Antibody Fv designs against the rhodanese domain of Edwardsiella ictaluri tRNA sulfurtransferase

Starting Fv: VH: EVKLVESGPELKKPGETVKISCKASGFTFTGYDINWVKQAPGKGLKWMGWIYAGLGIQTYADDFKGRFAFSLETSASTAYLQINNLKNEDTATYFCARINVNDQSFAYWGQGTTLTVSS VL: DIVMTQAPATLSVTPGDRVSLSCRASQSIGKYLYWYQQKSHESPRLLLKYASKLESGIPSRFSGSGSGSDFTLTINSVEPEDVGMYYCQNYRFDRYTFGGGTKLEIK

Target rhodanese domain: LAEGDVVLDIRAPDEQEAKPLQLADSEVICLPFYKLANAFGDLDQVRRYVLYCDRGVMSRLQALYLREQGYDNVRVYRP

Co-folded model of the target and the binder:
Amino acid sequence: LAEGDVVLDIRAPDEQEAKPLQLADSEVICLPFYKLANAFGDLDQVRRYVLYCDRGVMSRLQALYLREQGYDNVRVYRP
Amino acid sequence: EVKLVESGPELKKPGETVKISCKASGFTFTGYDINWVKQAPGKGLKWMGWIYAGLGIQTYADDFKGRFAFSLETSASTAYLQINNLKNEDTATYFCARINVNDQSFAYWGQGTTLTVSS
Amino acid sequence: DIVMTQAPATLSVTPGDRVSLSCRASQSIGKYLYWYQQKSHESPRLLLKYASKLESGIPSRFSGSGSGSDFTLTINSVEPEDVGMYYCQNYRFDRYTFGGGTKLEIK
Repeated sequence: LAEGDVVLDIRAPDEQEAKPLQLADSEVICLPFYKLANAFGDLDQVRRYVLYCDRGVMSRLQALYLREQGYDNVRVYRP
Repeated sequence: EVKLVESGPELKKPGETVKISCKASGFTFTGYDINWVKQAPGKGLKWMGWIYAGLGIQTYADDFKGRFAFSLETSASTAYLQINNLKNEDTATYFCARINVNDQSFAYWGQGTTLTVSS
Repeated sequence: DIVMTQAPATLSVTPGDRVSLSCRASQSIGKYLYWYQQKSHESPRLLLKYASKLESGIPSRFSGSGSGSDFTLTINSVEPEDVGMYYCQNYRFDRYTFGGGTKLEIK
């Protein structure tokens, strides 16, 4: 994680509430994976977004999809 | 550019049903939750819940589990609030609202639909 | 359920006064606290986000402070156009809770 990166917690809301993501120095936005394709473009595009899920599989798939759509401001969270 | 336009005022009697619409424009409808908020006359705002326009997934606040139902007409970019078996305490203005995805605030509101329920 | 409690219920002031509106959460909510203004016969308008961040286009006389469970909205010098209702609101995990509101009126 670089300074100024925004973590997108792409888990479903029930998963987010059951196991809250606790990152001391990072901004976290909850945006479930099924909303990404239609909402990502409305995020502030001068910022970089790091996708989080429990196992990283969904994050990698979603990051690849967004990059294919032309977004270069997306990364996958790596603990 | 983001707009939420609600249906007009309703006058109803106890026991009847009402269906309030919220037509969205200026954004990809299927990407967002449409939230509903109740405001009784002279009272504060009460969040009722949301429906996700992409899949129809719904969440209701505890006080609104029962006679209240959210629905969608996706081809018309429209969300609906239906209230069954109307009671006098349902008299209120009902707002639809959408978040700003960047900060999760209720940045976009409909103009409100006034419902009056009286005998 | 989180309960948001606002005080006072009504605040009667003179233009130019510095005023503070209180909002208390029933449990810690960090900085997930938003402030809205609602003028008569209008939809609510966002004033502050994340407890203290001023929304674009909102006059700098509005400010917010607090974290955890105790929050304050301050209007440094009240203007006549500030008359209306003020609501605090908590958001977490796509669920929302409003406080009961504070009515601001001019004497």

The starting design sat with its heavy chain across the target helix bearing Y34, K35, N38 and D42, and with CDR-H3 reaching the following loop at L43 and D44. The light chain's CDR-L3 rested against a second helix, around P13, Q16 and E17.

All structures and binding outcomes here were computed, not measured. Binder residues are marked heavy or light and numbered sequentially along each chain; the others are the target's. Each candidate was made from, and compared with, the best design so far, called the parent.

1. The first candidate carried heavy D33Q and light Y32D, which greatly hurt predicted binding. Heavy D33 in CDR-H1 had formed a salt bridge with K35, which neutral glutamine cannot do, while light Y32 in CDR-L1 had only grazed V28. The model could not place the candidate reliably, so the lost charge pair was only a suspected cause.

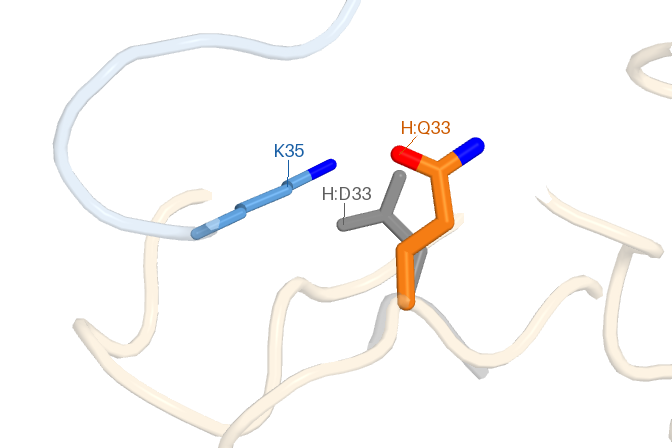
Heavy D33Q near K35, laid onto the parent's pose, with the old side chain gray, the new one orange and target residues blue. Here and below, any dashes link polar atoms that lie close in one sampled model; the discussion ignores those that don't recur across predictions.

2. Heavy V101E with light F93R: likely a far poorer binder than the parent. Heavy V101 in CDR-H3 had nestled against L31, D42 and L43, and light F93 in CDR-L3 against Q16, E17 and P20. No dependable pose emerged. Both edits put charge in place of nonpolar contacts, and the glutamate may have been repelled by D42.

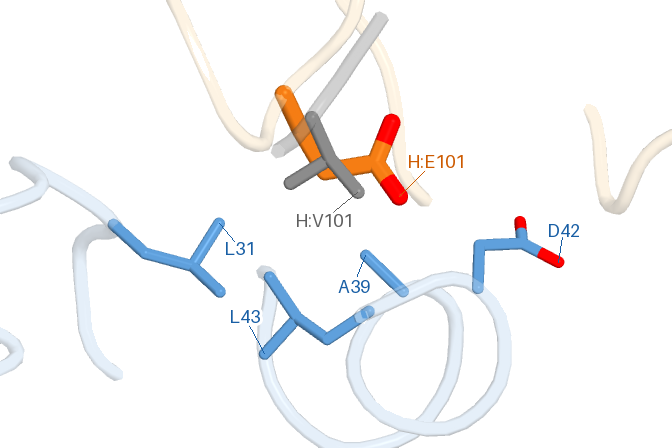
Heavy V101E on the parent's pose, with L31, A39, D42 and L43.

3. It seemed from the prediction that the candidate with heavy D33E and heavy Y52M bound far less strongly. Its placement was uncertain. Glutamate kept the charge facing K35 but lengthened its reach. Methionine lacked the ring and hydroxyl of heavy Y52 in CDR-H2, which had lain against Y34 and K35 and hydrogen-bonded to the Y34 backbone.

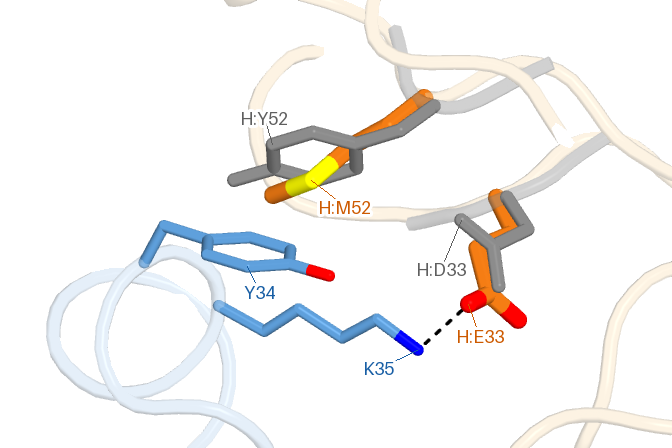
Heavy Y52M and heavy D33E beside Y34 and K35.

4. Heavy Y52D alone pushed predicted binding sharply downward and left no trustworthy pose. An acid near K35 might look attractive, but short aspartate probably could not replace the broad ring against Y34 and K35, or reach the backbone as the hydroxyl had.

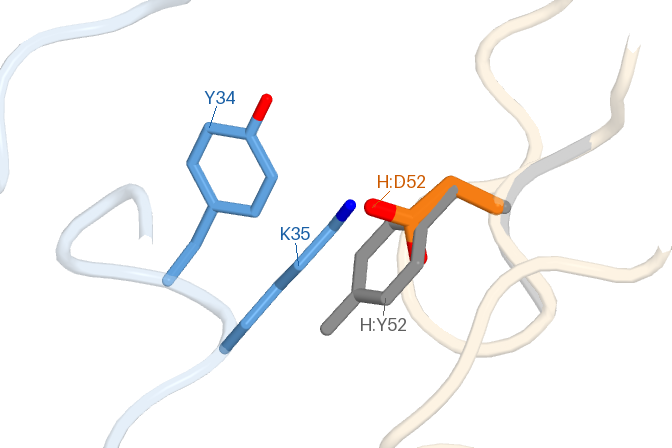
Heavy Y52D on the parent's pose, with Y34 and K35.

5. With heavy G31L and heavy L55F present, the binder's hold was expected to loosen greatly. Heavy G31 in CDR-H1 had skimmed K35, N38 and A39, and heavy L55 in CDR-H2 had leaned on Y34. Added bulk may have crowded this helix, but the model gave no settled arrangement to check.

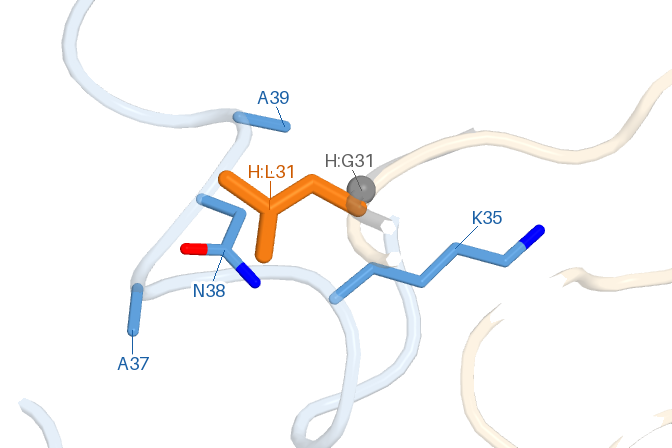
Heavy G31L on the parent's pose, with K35, A37, N38 and A39.

6. In the modelled complex, the candidate with heavy Y52Q and light F93V bound far less favorably. Its position was unresolved. The edits removed an aromatic ring from each chain, one at Y34 and K35 and the other at Q16, E17 and P20, and the smaller replacements presumably covered less surface.

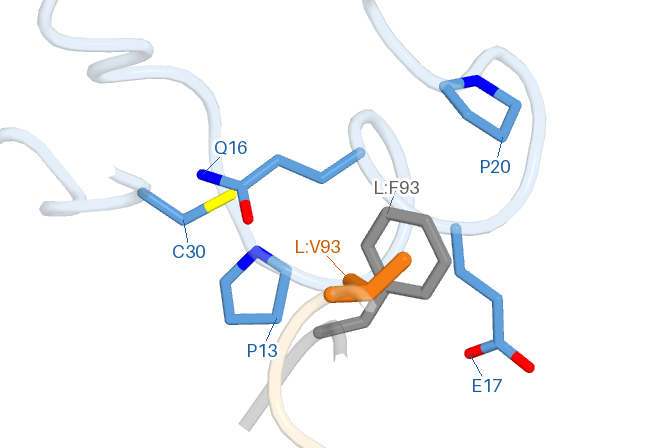
Light F93V with P13, Q16, E17, P20 and C30.

7. Next came heavy Y52M and heavy I57L, which severely hurt predicted binding. Both CDR-H2 residues had rested against Y34, and no reliable pose remained. Leucine changed only the branching of isoleucine, so the missing tyrosine was the likelier cause, though neither edit was tested alone.

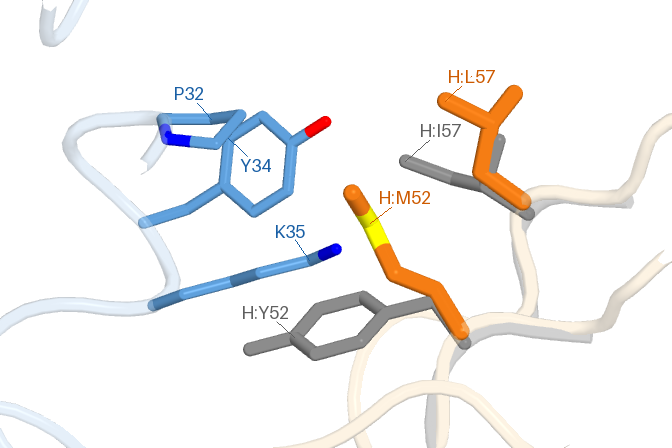
Heavy Y52M and heavy I57L on the parent's pose, with P32, Y34 and K35.

8. Heavy Y32F: likely on par with the parent. This CDR-H1 tyrosine had hydrogen-bonded to D42. Phenylalanine lost that bond but lay against A39 and D42, while heavy R98 gained a salt bridge with D42, which may have compensated. The parent was retained.

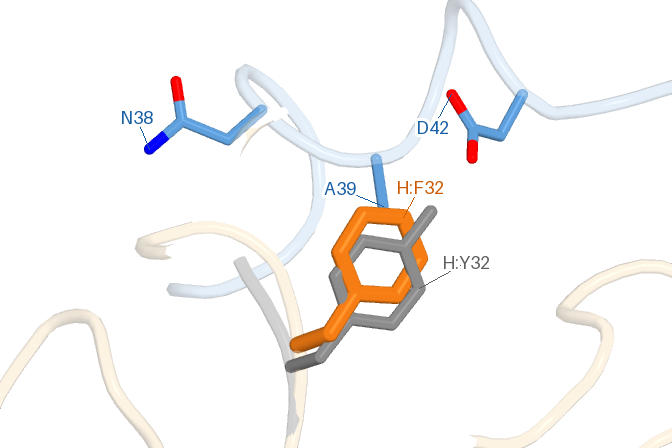
Heavy Y32F with N38, A39 and D42.

9. The candidate with heavy G31D and heavy V101L appeared, by prediction, to bind more strongly. Where glycine had hardly touched, heavy D31 met N38 and D42, despite sharing the latter's charge. Heavy L101 contacted A39 in place of valine's partners L31, D42 and L43, and heavy Q104 reached I29.

Around N38, heavy T28 lost contact, heavy T30 now bonded through its backbone, and heavy Y52 moved its hydrogen bond there from the Y34 backbone. The gain may have reflected this wider reseating. Both edits were carried forward.

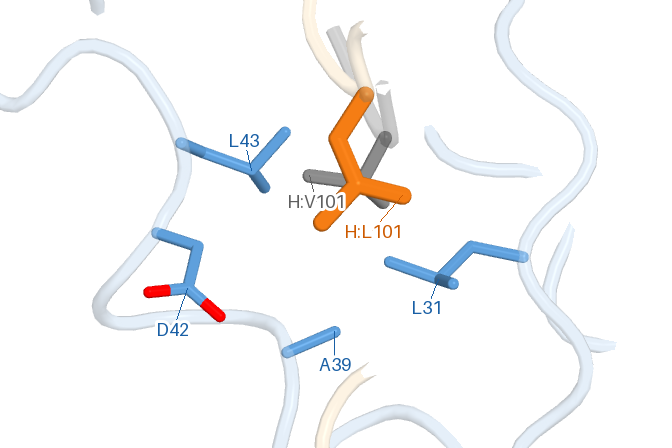
Heavy V101L with L31, A39, D42 and L43.

10. Heavy Y52T with light D94K drove predicted binding far downward, with no credible placement. Heavy Y52 had touched K35 and bonded to N38, a span threonine probably could not cover. Light D94 in CDR-L3 had touched P13 and, in this parent, formed a salt bridge with K35, which lysine would be expected to repel.

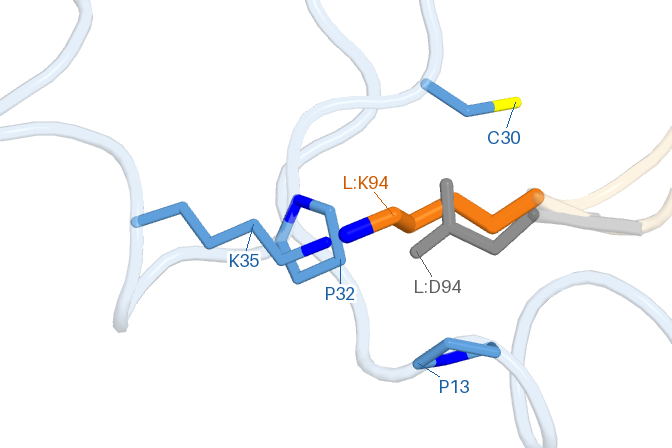
Light D94K on the parent's pose, with P13, C30, P32 and K35.

11. Given heavy L55Q and light D94M, the binder's hold was predicted to tighten. Heavy L55 had by now only brushed Y34, whereas glutamine hydrogen-bonded to its backbone. Light M94 gave up the salt bridge but spread across P13, C30, P32 and K35, a largely nonpolar patch suited to a flexible, greasy side chain. Either edit could have driven the gain, and both entered the parent.

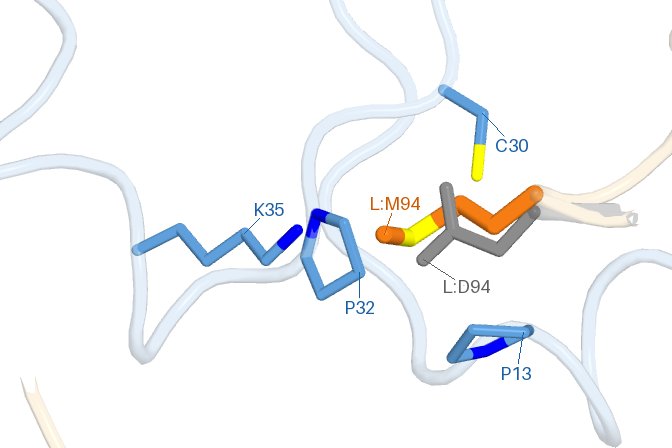
Light D94M with P13, C30, P32 and K35.

12. In the computed complex, the candidate with heavy G54A and light Y50F bound less favorably. Heavy position 54 in CDR-H2 only grazed N38 before and after. Light Y50 in CDR-L2 had lain against E27 and hydrogen-bonded to it, but phenylalanine scarcely reached it. The missing hydroxyl was the more visible explanation.

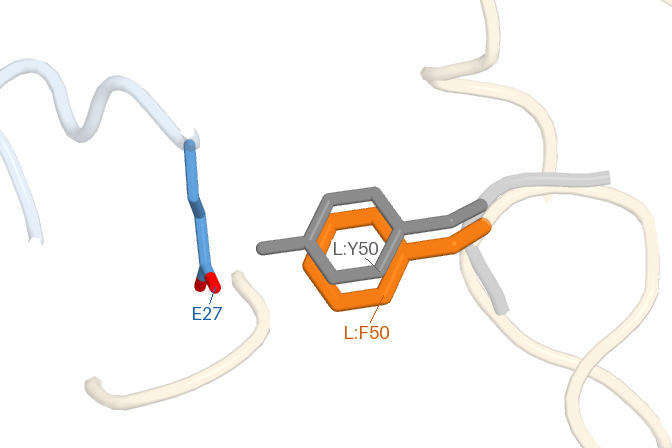
Light Y50F beside E27.

13. This candidate combined heavy Y32Q and light F93N, which badly hurt predicted binding. Heavy Q32 lost the hydrogen bond and close fit to D42, and light N93 kept Q16 and E17 but not P20. Although light Y91 gained contact with C30, heavy L101 left A39 and light M94 left P13 and K35, suggesting that the rings had also steadied other contacts.

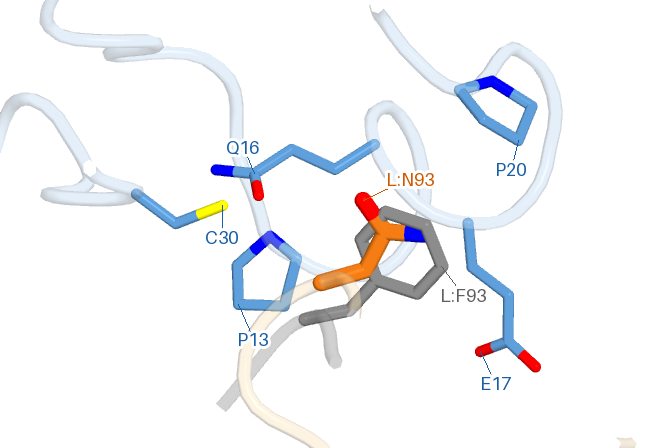
Light F93N with P13, Q16, E17, P20 and C30.

14. Light Y91P: likely a better binder than the parent. The CDR-L3 tyrosine had only skimmed C30, proline made no lasting target contact, and light M94 lost its contact with K35. The contacts did not explain the gain, though proline may have stiffened the loop in a useful shape. This candidate became the parent.

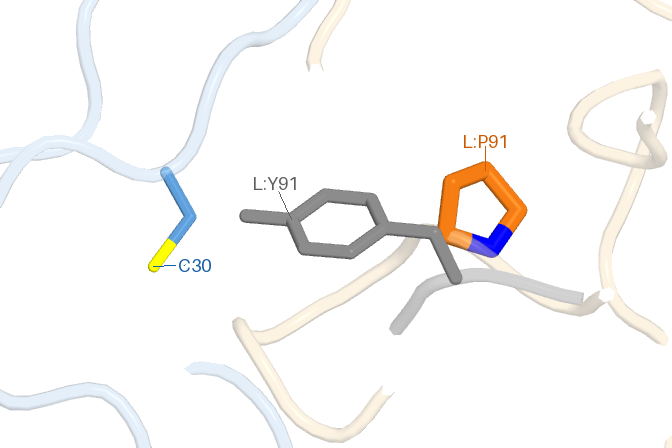
Light Y91P near C30.

15. The heavy N102I candidate seemed, as modelled, to bind less strongly. The CDR-H3 asparagine had fitted against L43 and D44 and hydrogen-bonded to the D44 backbone. Isoleucine kept only a contact with D44, and light Y50 sat less closely against E27. The target loop's exposed backbone apparently favored a polar partner.

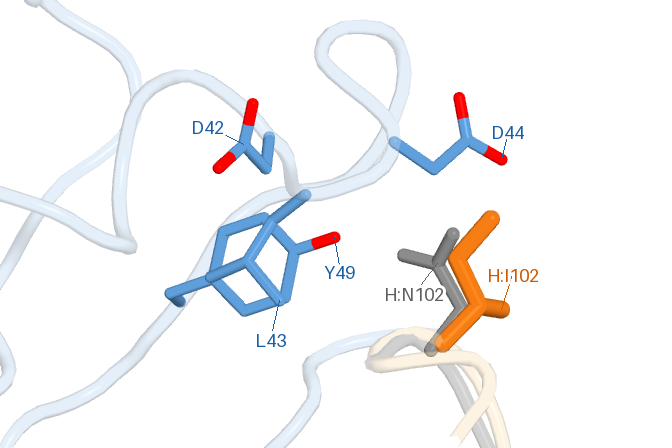
Heavy N102I with D42, L43, D44 and Y49.

16. Heavy Y32R with heavy Y52Q sent predicted binding steeply downward. Heavy R32 replaced a hydrogen bond to D42 with a salt bridge, but heavy Q52 lost the N38 bond and hardly met Y34 or K35. Heavy Q55 lost its Y34 bond, and heavy D31 left D42. Gains elsewhere, light Y32 bonding to the S26 backbone and light M94 touching K35, evidently did not offset these losses.

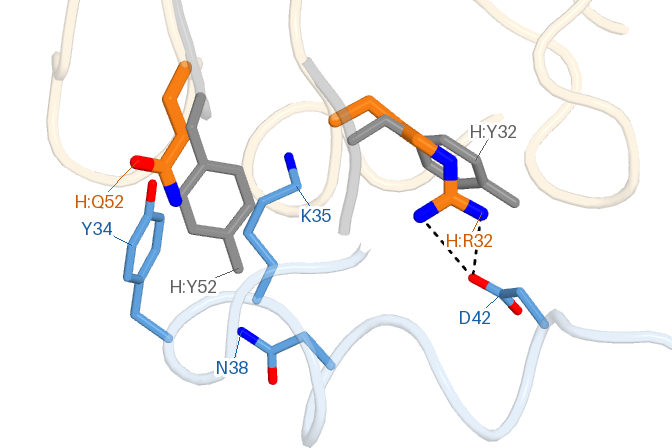
Heavy Y52Q and heavy Y32R with Y34, K35, N38 and D42.

17. With light Y50W and light R92H in place, the binder's hold was expected to loosen. Tryptophan still lay against E27 but made no hydrogen bond, a loss shared with the earlier phenylalanine. Light position 92 in CDR-L3 stayed peripheral, trading faint contact with L21 and V28 for faint contact with P20.

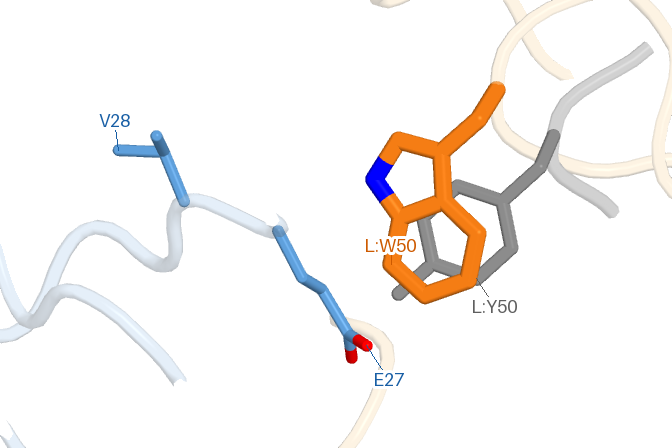
Light Y50W with E27 and V28.

18. In the predicted complex, the light Y32S candidate bound less favorably. In this parent, light Y32 hydrogen-bonded to the backbone of V28, on a target strand. Serine kept a hydroxyl but was presumably too short to deliver it, and made no persistent contact. Light Y50 also lost its close fit against E27.

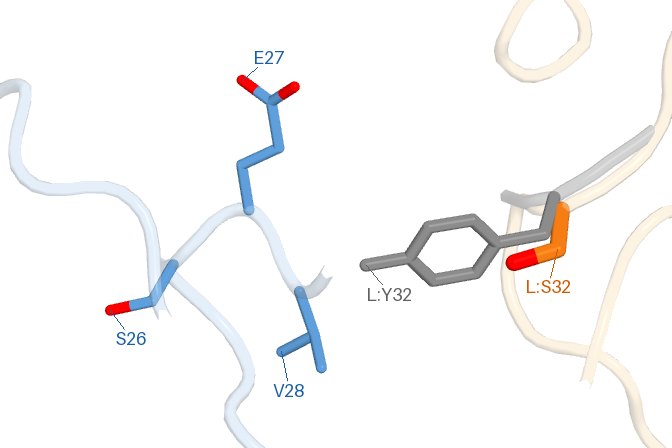
Light Y32S with S26, E27 and V28.

The best design was candidate 14, which carried heavy G31D, L55Q and V101L and light Y91P and D94M. It was predicted to bind far better than the start, with a confidently modelled interface.

Final Fv: VH: EVKLVESGPELKKPGETVKISCKASGFTFTDYDINWVKQAPGKGLKWMGWIYAGQGIQTYADDFKGRFAFSLETSASTAYLQINNLKNEDTATYFCARINLNDQSFAYWGQGTTLTVSS VL: DIVMTQAPATLSVTPGDRVSLSCRASQSIGKYLYWYQQKSHESPRLLLKYASKLESGIPSRFSGSGSGSDFTLTINSVEPEDVGMYYCQNPRFMRYTFGGGTKLEIK

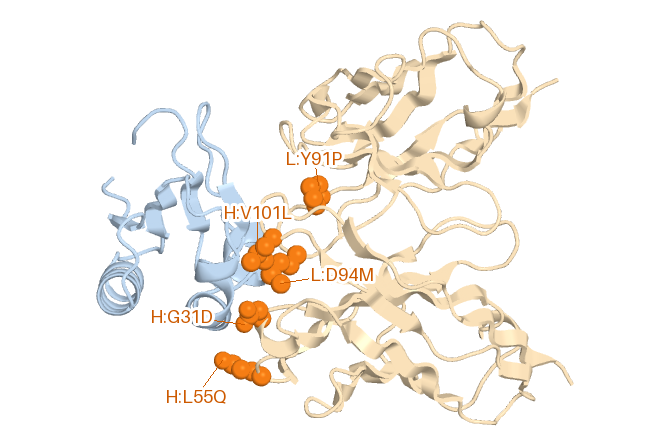
The whole final complex, with the target pale blue, the binder pale orange and side chains that differ from the start as orange spheres.

Along the target's Y34 to D42 helix, the predictions favored tyrosine at heavy 52, covering Y34 and K35 and bonding to N38. They also favored keeping aspartate at heavy 33 for K35 and an aromatic ring at heavy 32 for D42, where the hydroxyl was dispensable. The neighboring loop suited nonpolar leucine at heavy 101 and asparagine at heavy 102, bonding to the D44 backbone. Heavy D31, Q55 and L101 each arrived in a pair of edits, so their separate worth stayed unknown.

On the light chain, the predictions favored tyrosines at 32 and 50 to reach the V28 backbone and E27, phenylalanine at 93 against Q16, E17 and P20, methionine at 94 over P13, C30 and P32, and proline at 91. They argued against replacing heavy Y52, shortening light Y32 or making heavy N102 nonpolar. Less certainly, since the evidence came from paired edits, they disfavored losing the light Y50 hydroxyl or the light F93 ring, and placing an acid at heavy 101 or a positive charge at light 94.